The target is the ParE toxin of the parDE type II toxin-antitoxin system from Alphaproteobacteria.

Target sequence: MAKLIVSPQAELDTATIVAMLTDTAGTSVAERYRRDFEELFERFTKFPTSGSPRRSLSRYARIGVVAPYVVIYEHRGETVRIVRVLDGRRNITRKLVRE

Starting nanobody binder, numbered sequentially: QVQLVESGGGLVQAGGSLRLSCAASGRTDSIEGVGWFRQAPGKERDIVAAILRSGSGTYYADSVKGRFTISRDNAKNTVYLQMNSLKPEDTAVYYCNAVFYDPDTGEYSDSWGQGTQVTVSS

Predicted structure:
Amino acid sequence: MAKLIVSPQAELDTATIVAMLTDTAGTSVAERYRRDFEELFERFTKFPTSGSPRRSLSRYARIGVVAPYVVIYEHRGETVRIVRVLDGRRNITRKLVRE
Amino acid sequence: QVQLVESGGGLVQAGGSLRLSCAASGRTDSIEGVGWFRQAPGKERDIVAAILRSGSGTYYADSVKGRFTISRDNAKNTVYLQMNSLKPEDTAVYYCNAVFYDPDTGEYSDSWGQGTQVTVSS
């Protein structure tokens, strides 16, 4: 299994999404999304290449989905690093995936 | 360009209270959310609480629920962390981080403050 690193930015991304969903859709919906993100992160530790490559973001960048959100991660060696969790309908530039 | 400055840290006995401030300056209208993180010696930086720039949405880590309250004063561009019922385990450097999105460029970015030390003695 790969080692999981969740960047502080990804932690805050997830927290703000949960906060927004609690406000707009209720605690039950927000907790379902939080759990779905955690389960997806764990799945990447078992299957690090399961996310779609996104070389336009970086050489190692891959994308998973908890719709409508996109989980951007990098797989290098035995490490999976969760870089950001963002609204997949937004324009996302290469600067987000800096080393 | 957003600059963050934390303040309000210090030494307090267990059971006591502190209020931290994270003052933002610069292009604060692009901030989407602000989070408080803490880092104890030898540990990773962990999220504590987060607040949306608008609306009423907040998030708390399980370890601080019921003890800590995050709030904001938009007129002062300041986010607060009220910490009650403090425990020695809360001892850490506390940092604020702001995330923002620029729709004109598609750029996501973030800014950190310098940190403020909180020490809780038993």

Every structure here is a model, and every binding outcome is a prediction rather than a measurement.

## Round 1

Q: The binder's Gly35 grazes target Leu12, and its Asp110 hydrogen-bonds to target Gln9. What follows from arginine in place of Gly35 and tyrosine in place of Asp110?

A: Computed binding falls sharply, and no reliable pose emerges. Either larger side chain may crowd the interface.

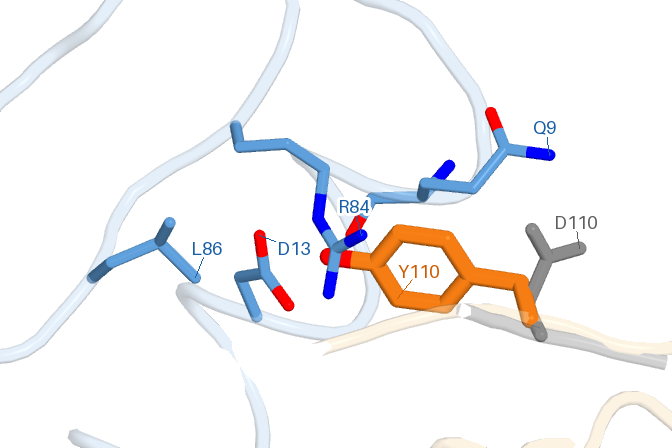
Tyrosine in place of Asp110, overlaid on the earlier pose near Gln9 and Arg84, with the old side chain gray, the new orange and target residues blue. In every panel, a dashed line is a polar contact in that particular model; the description keeps to bonds found in a majority of the models.

## Round 2

Q: Binder Leu52 rests against target Thr16, Ala19 and Met20, while Thr58 and Thr105 make only glancing contacts. What about phenylalanine in place of Leu52, glycine in place of Thr58 and isoleucine in place of Thr105?

A: The combination is predicted to be very harmful and cannot be placed with confidence. Phenylalanine may fit the target helix poorly, though no mutation is isolated.

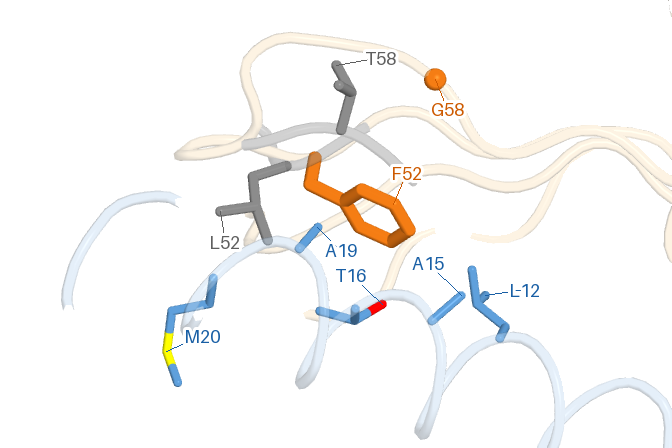
Phenylalanine and glycine in place of Leu52 and Thr58, near target Thr16, Ala19 and Met20.

## Round 3

Q: Binder Tyr59 lies against target Ala15, and Thr105 brushes target Asn91 and Thr93. How do valine in place of Tyr59 and aspartate in place of Thr105 fare?

A: They are expected to reduce affinity greatly. Without a dependable pose, contacts cannot explain why.

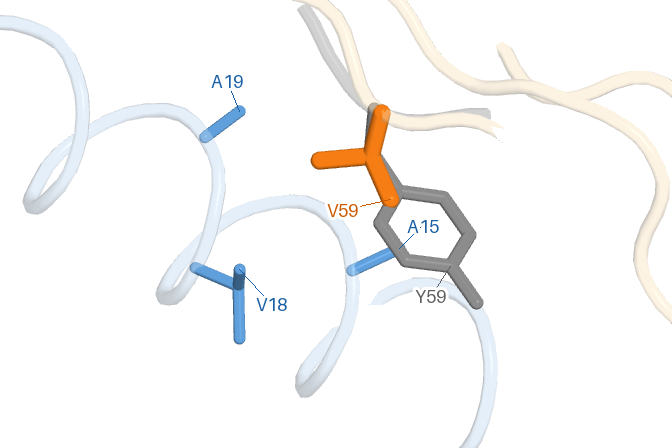
Valine in place of Tyr59, near target Ala15, Val18 and Ala19.

## Round 4

Q: Binder Gly33 skims target Leu12 and Thr16, Phe100 has no lasting contact, and Ser109 grazes target Arg84. What comes of alanine in place of Gly33, leucine in place of Phe100 and glycine in place of Ser109?

A: Computed binding goes up, and all three enter the parent sequence, the best design so far. Ala33 now packs against target Thr16, while the other contacts are unchanged. Its methyl group may fill a small gap, but the credit cannot be divided.

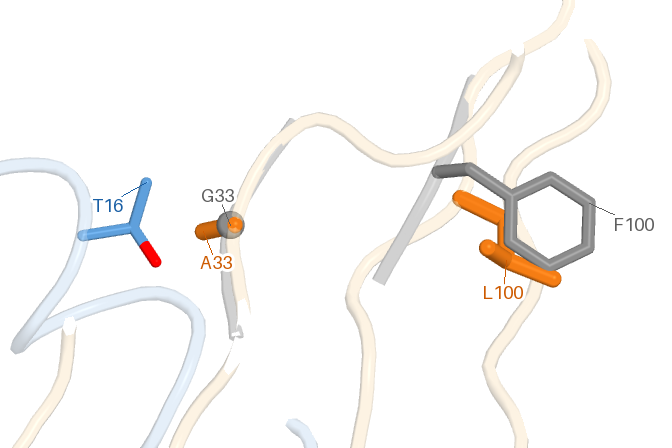
Alanine and leucine in place of Gly33 and Phe100, with target Thr16.

## Round 5

Q: Binder Gly57 lightly contacts target Ala19 and Asp23, and Asn97 sits against target Leu12. What happens with arginine in place of both Gly57 and Asn97?

A: Predicted affinity drops steeply, with no trustworthy pose. A long, charged side chain may be hard to bury beside the target's hydrophobic Leu12, although either arginine could be responsible.

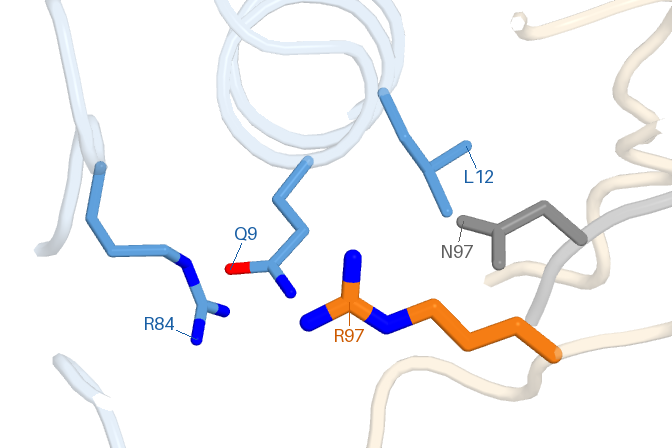
Arginine in place of Asn97, near target Gln9, Leu12 and Arg84.

## Round 6

Q: Binder Ala98 grazes target Leu12; Tyr108 contacts target Arg84, Leu86 and Leu96 and hydrogen-bonds to Arg90. What about arginine in place of Ala98 and leucine in place of Tyr108?

A: The pair is predicted to be very harmful. The binder shifts, Leu108 finds no stable partner, and binder Glu32 loses its salt bridge to target Arg90. Arg98 still only grazes target Leu12, and its bulk may distort the CDR3 loop.

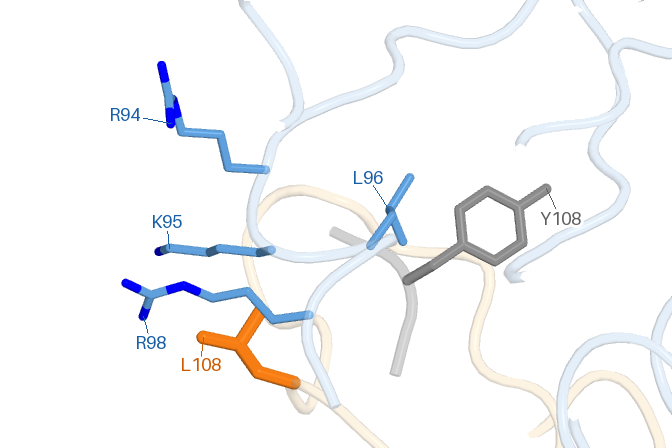
Leucine in place of Tyr108, with the old binder overlaid on the new pose, near target Arg94, Lys95 and Leu96.

## Round 7

Q: Binder Asn97, at the base of CDR3, touches target Leu12. What does leucine in place of Asn97 do?

A: It is expected to enhance affinity and joins the parent sequence. Leu97 reaches target Pro8 and Gln9 as well as Leu12. A nonpolar side chain probably suits this helix face better than an amide, which is costly to strip of water.

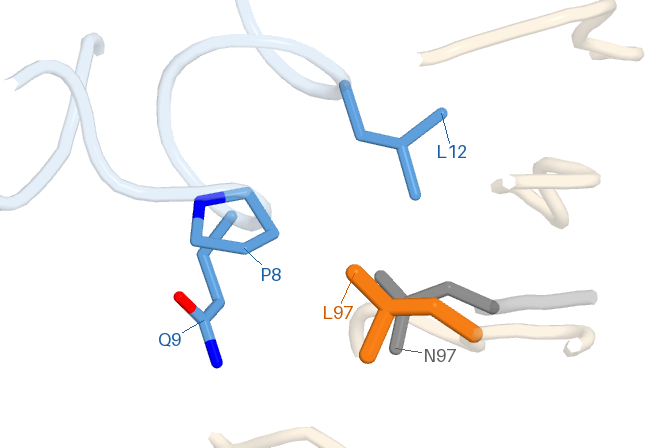
Leucine in place of Asn97, beside target Pro8, Gln9 and Leu12.

## Round 8

Q: Binder Tyr59 meets target Ala15, Thr105 skims target Asn91 and Thr93, and Asp110 hydrogen-bonds to target Gln9. What follows from tryptophan in place of Tyr59, valine in place of Thr105 and asparagine in place of Asp110?

A: Computed binding hardly moves, so the parent sequence stands. Trp59 adds target Val18 and Asn110 keeps the hydrogen bond, suggesting that it needs no charge. Val105 drifts out of contact and binder Glu107 loses its salt bridge to target Lys95, so gains and losses may cancel.

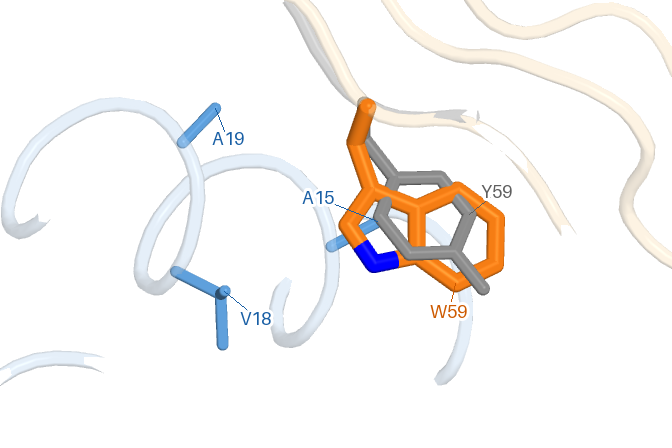
Tryptophan in place of Tyr59, near target Ala15, Val18 and Ala19.

## Round 9

Q: Binder Ser56 brushes target Asp23, and the backbone of Gly106 hydrogen-bonds to target Thr93. How do glycine in place of Ser56 and threonine in place of Gly106 fare?

A: They are predicted to be harmless but are not kept. Gly56 still brushes target Asp23, while Thr106 loses the backbone bonding, which seems dispensable in this design.

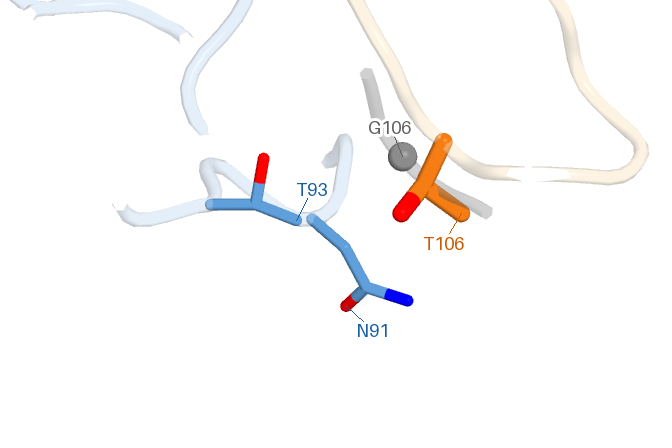
Threonine in place of Gly106, near target Asn91 and Thr93.

## Round 10

Q: Binder Ala33 touches target Thr16, Leu97 covers target Pro8, Gln9 and Leu12, and Tyr108 meets target Leu86, Ile92 and Leu96. What about glycine in place of Ala33, asparagine in place of Leu97 and aspartate in place of Tyr108?

A: Computed binding goes down sharply. The pose moves, Gly33 and Asn97 keep only faint contacts, and Asp108 has no consistent one. Weakening several nonpolar contacts at once probably leaves too little to anchor the binder.

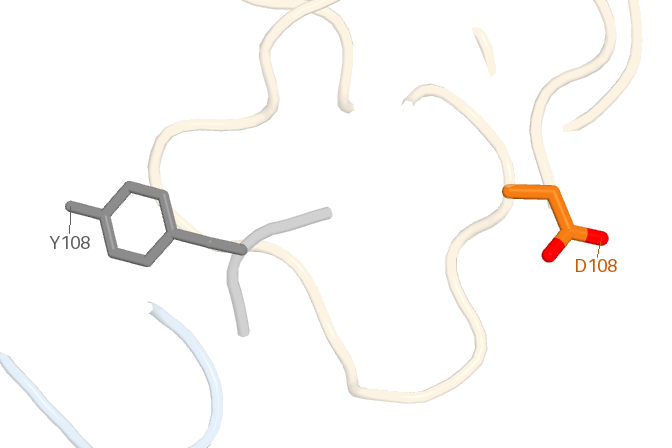
Aspartate in place of Tyr108, with the old binder overlaid on the new pose and no target residue close enough to draw.

## Round 11

Q: Binder Leu97 spans target Pro8, Gln9 and Leu12, and Glu107 forms a salt bridge with target Lys95. What comes of asparagine in place of Leu97 and tyrosine in place of Glu107?

A: The pair is expected to reduce affinity. Asn97 holds only target Leu12, and Tyr107 leans on target Lys95 without pairing charges. Undoing the gain of round 7 could account for the loss, leaving tyrosine's effect uncertain.

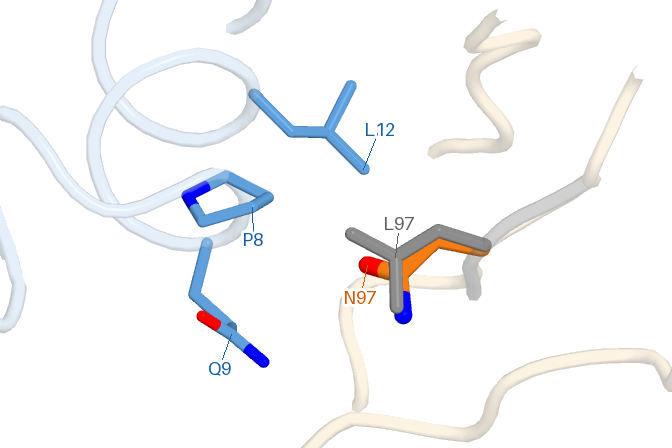
Asparagine in place of Leu97, beside target Pro8, Gln9 and Leu12.

## Round 12

Q: Binder Tyr108 nestles against target Leu86, Ile92 and Leu96. What does aspartate in place of Tyr108 do alone?

A: Predicted affinity is about the same, and tyrosine stays. Asp108 retains target Leu86 and Leu96 and forms a salt bridge with Arg90, which may offset the missing ring. This mutation alone therefore cannot explain round 10.

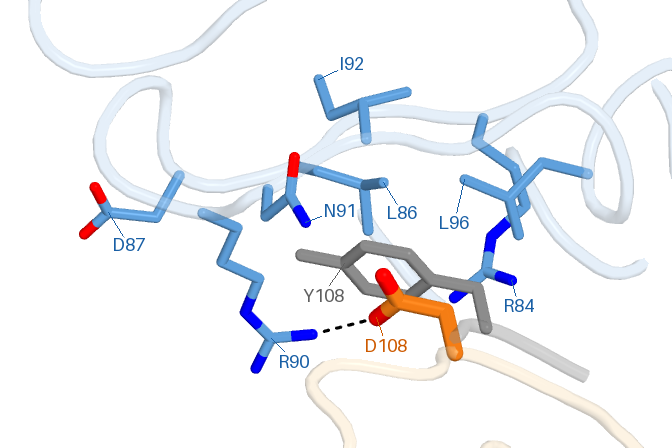
Aspartate in place of Tyr108, near target Leu86, Arg90 and Leu96.

## Round 13

Q: Binder Tyr59 contacts target Ala15, Leu97 covers target Pro8, Gln9 and Leu12, and Tyr101 lies along target Arg90. What about isoleucine in place of Tyr59, proline in place of Leu97 and glycine in place of Tyr101?

A: The set is predicted to be very harmful. Ile59 keeps its partner, but Pro97 holds only target Leu12 and Gly101 scarcely reaches target Arg90. Lost packing is a likely cause, and proline and glycine may also reshape CDR3.

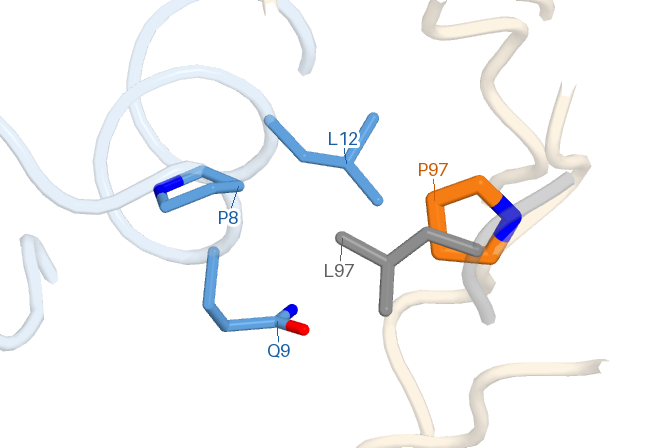
Proline in place of Leu97, beside target Pro8, Gln9 and Leu12.

## Round 14

Q: Binder Ser30 has no regular contact, and Asp110 hydrogen-bonds to target Gln9. How do isoleucine in place of Ser30 and serine in place of Asp110 fare?

A: They are predicted to be helpful, and both enter the parent sequence. Ile30 just reaches target Leu96, and Ser110 preserves the hydrogen bond. Binder Glu107 switches its salt bridge from target Lys95 to Arg94, and the Thr105 backbone bonds to target Thr93. CDR3 may settle more snugly, though neither mutation is tested alone.

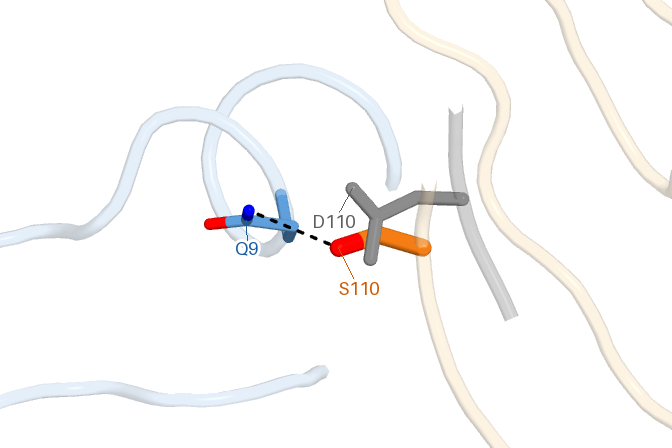
Serine in place of Asp110, beside target Gln9.

## Round 15

Q: Binder Ile51, in CDR2, only grazes target Thr16. What follows from threonine in place of Ile51?

A: Computed binding holds steady, and isoleucine remains. Thr51 makes the same faint contact, so this position probably contributes little directly.

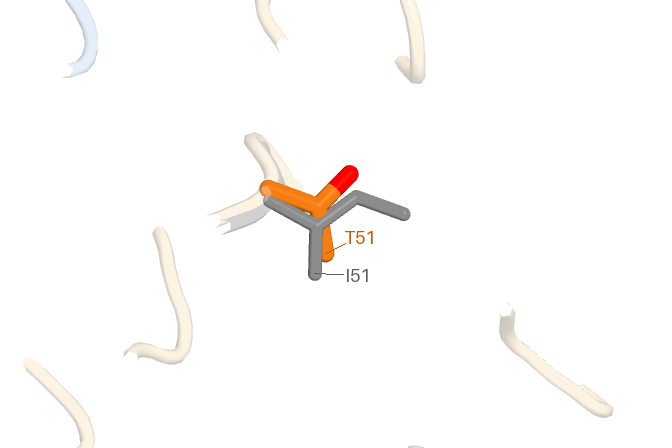
Threonine in place of Ile51, with no target residue close enough to draw.

## Round 16

Q: Binder Ile30 skims target Leu96, and Ser110 hydrogen-bonds to target Gln9. Tyr108 now lies among target Ile72, Arg84, Leu86, Ile92, Arg94 and Lys95, with backbone bonds to Arg94 and Leu96. What about serine in place of both Ile30 and Tyr108, with glutamine in place of Ser110?

A: They are expected to reduce affinity greatly. Ser30 loses touch, Ser108 contacts only target Leu96, and Gln110 hydrogen-bonds to target Arg84 instead. Serine offers neither tyrosine's bulk nor aspartate's charge at 108, which may matter, but the round 14 mutations are also lost.

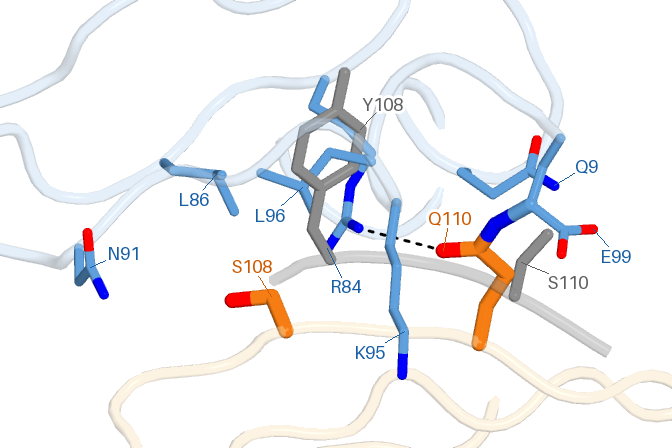
Serine and glutamine in place of Tyr108 and Ser110, near target Gln9, Arg84 and Leu96.

## Round 17

Q: The backbones of binder Leu100 and Thr105 hydrogen-bond to target Arg84 and Thr93, respectively. Tyr101 rests on target Arg90 and bonds to the Asn91 backbone. What comes of phenylalanine in place of both Leu100 and Tyr101, with isoleucine in place of Thr105?

A: Computed binding goes down. Phe101 stays on target Arg90 but lacks a hydroxyl to bond with, and Phe100 and Ile105 lose steady contact. The combined loss of hydrogen bonds probably loosens CDR3.

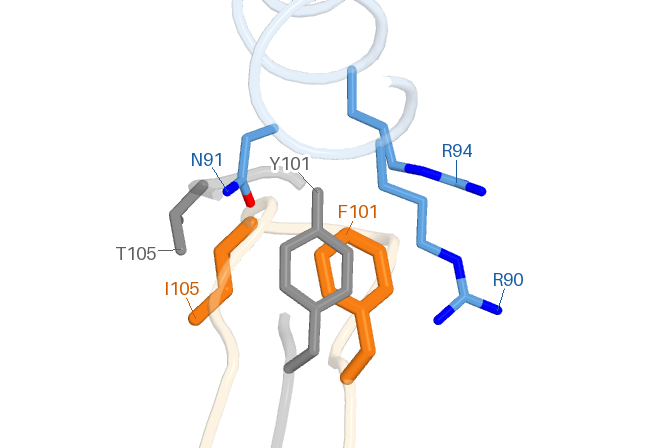
Phenylalanine and isoleucine in place of Tyr101 and Thr105, near target Arg90, Asn91 and Arg94.

## What the predictions favor

The best design comes from round 14 and carries Ile30, Ala33, Leu97, Leu100, Gly109 and Ser110. Its modeled interface is confident, and its predicted binding is far stronger than the starting nanobody's.

Final sequence: QVQLVESGGGLVQAGGSLRLSCAASGRTDIIEAVGWFRQAPGKERDIVAAILRSGSGTYYADSVKGRFTISRDNAKNTVYLQMNSLKPEDTAVYYCLAVLYDPDTGEYGSSWGQGTQVTVSS

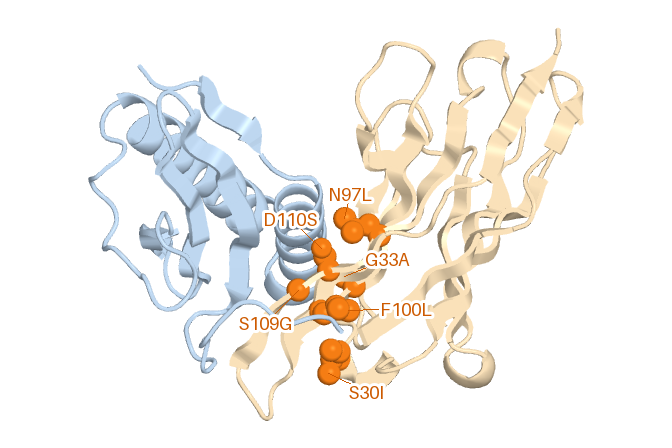
The final complex, with the target pale blue, the binder pale orange and side chains that differ from the start as orange spheres.

Against the target's helix, the predictions favor nonpolar side chains of moderate size. Leucine at binder position 97, covering target Pro8, Gln9 and Leu12, has the clearest support. Binder Phe37, Ile47, Leu52, Tyr59 and Trp112 extend this surface. Position 110 suits a small hydrogen-bonding partner for target Gln9, and alanine at 33 is favored as part of a group.

Across the target's Arg84 to Leu96 stretch, the models favor a mix of packing and polar contacts: glutamates at binder positions 32 and 107 for target Arg90 and Arg94, tyrosine at 101, and tyrosine at 108, where aspartate was also tolerated in an earlier parent sequence. Leu100, Thr105, Gly106 and Gly109 supply backbone hydrogen bonds.

The predictions disfavor combinations that bring arginine near target Leu12, put asparagine or proline at binder position 97, or strip several CDR3 contacts at once. Most of these warnings rest on grouped mutations, so they are less certain for any single residue.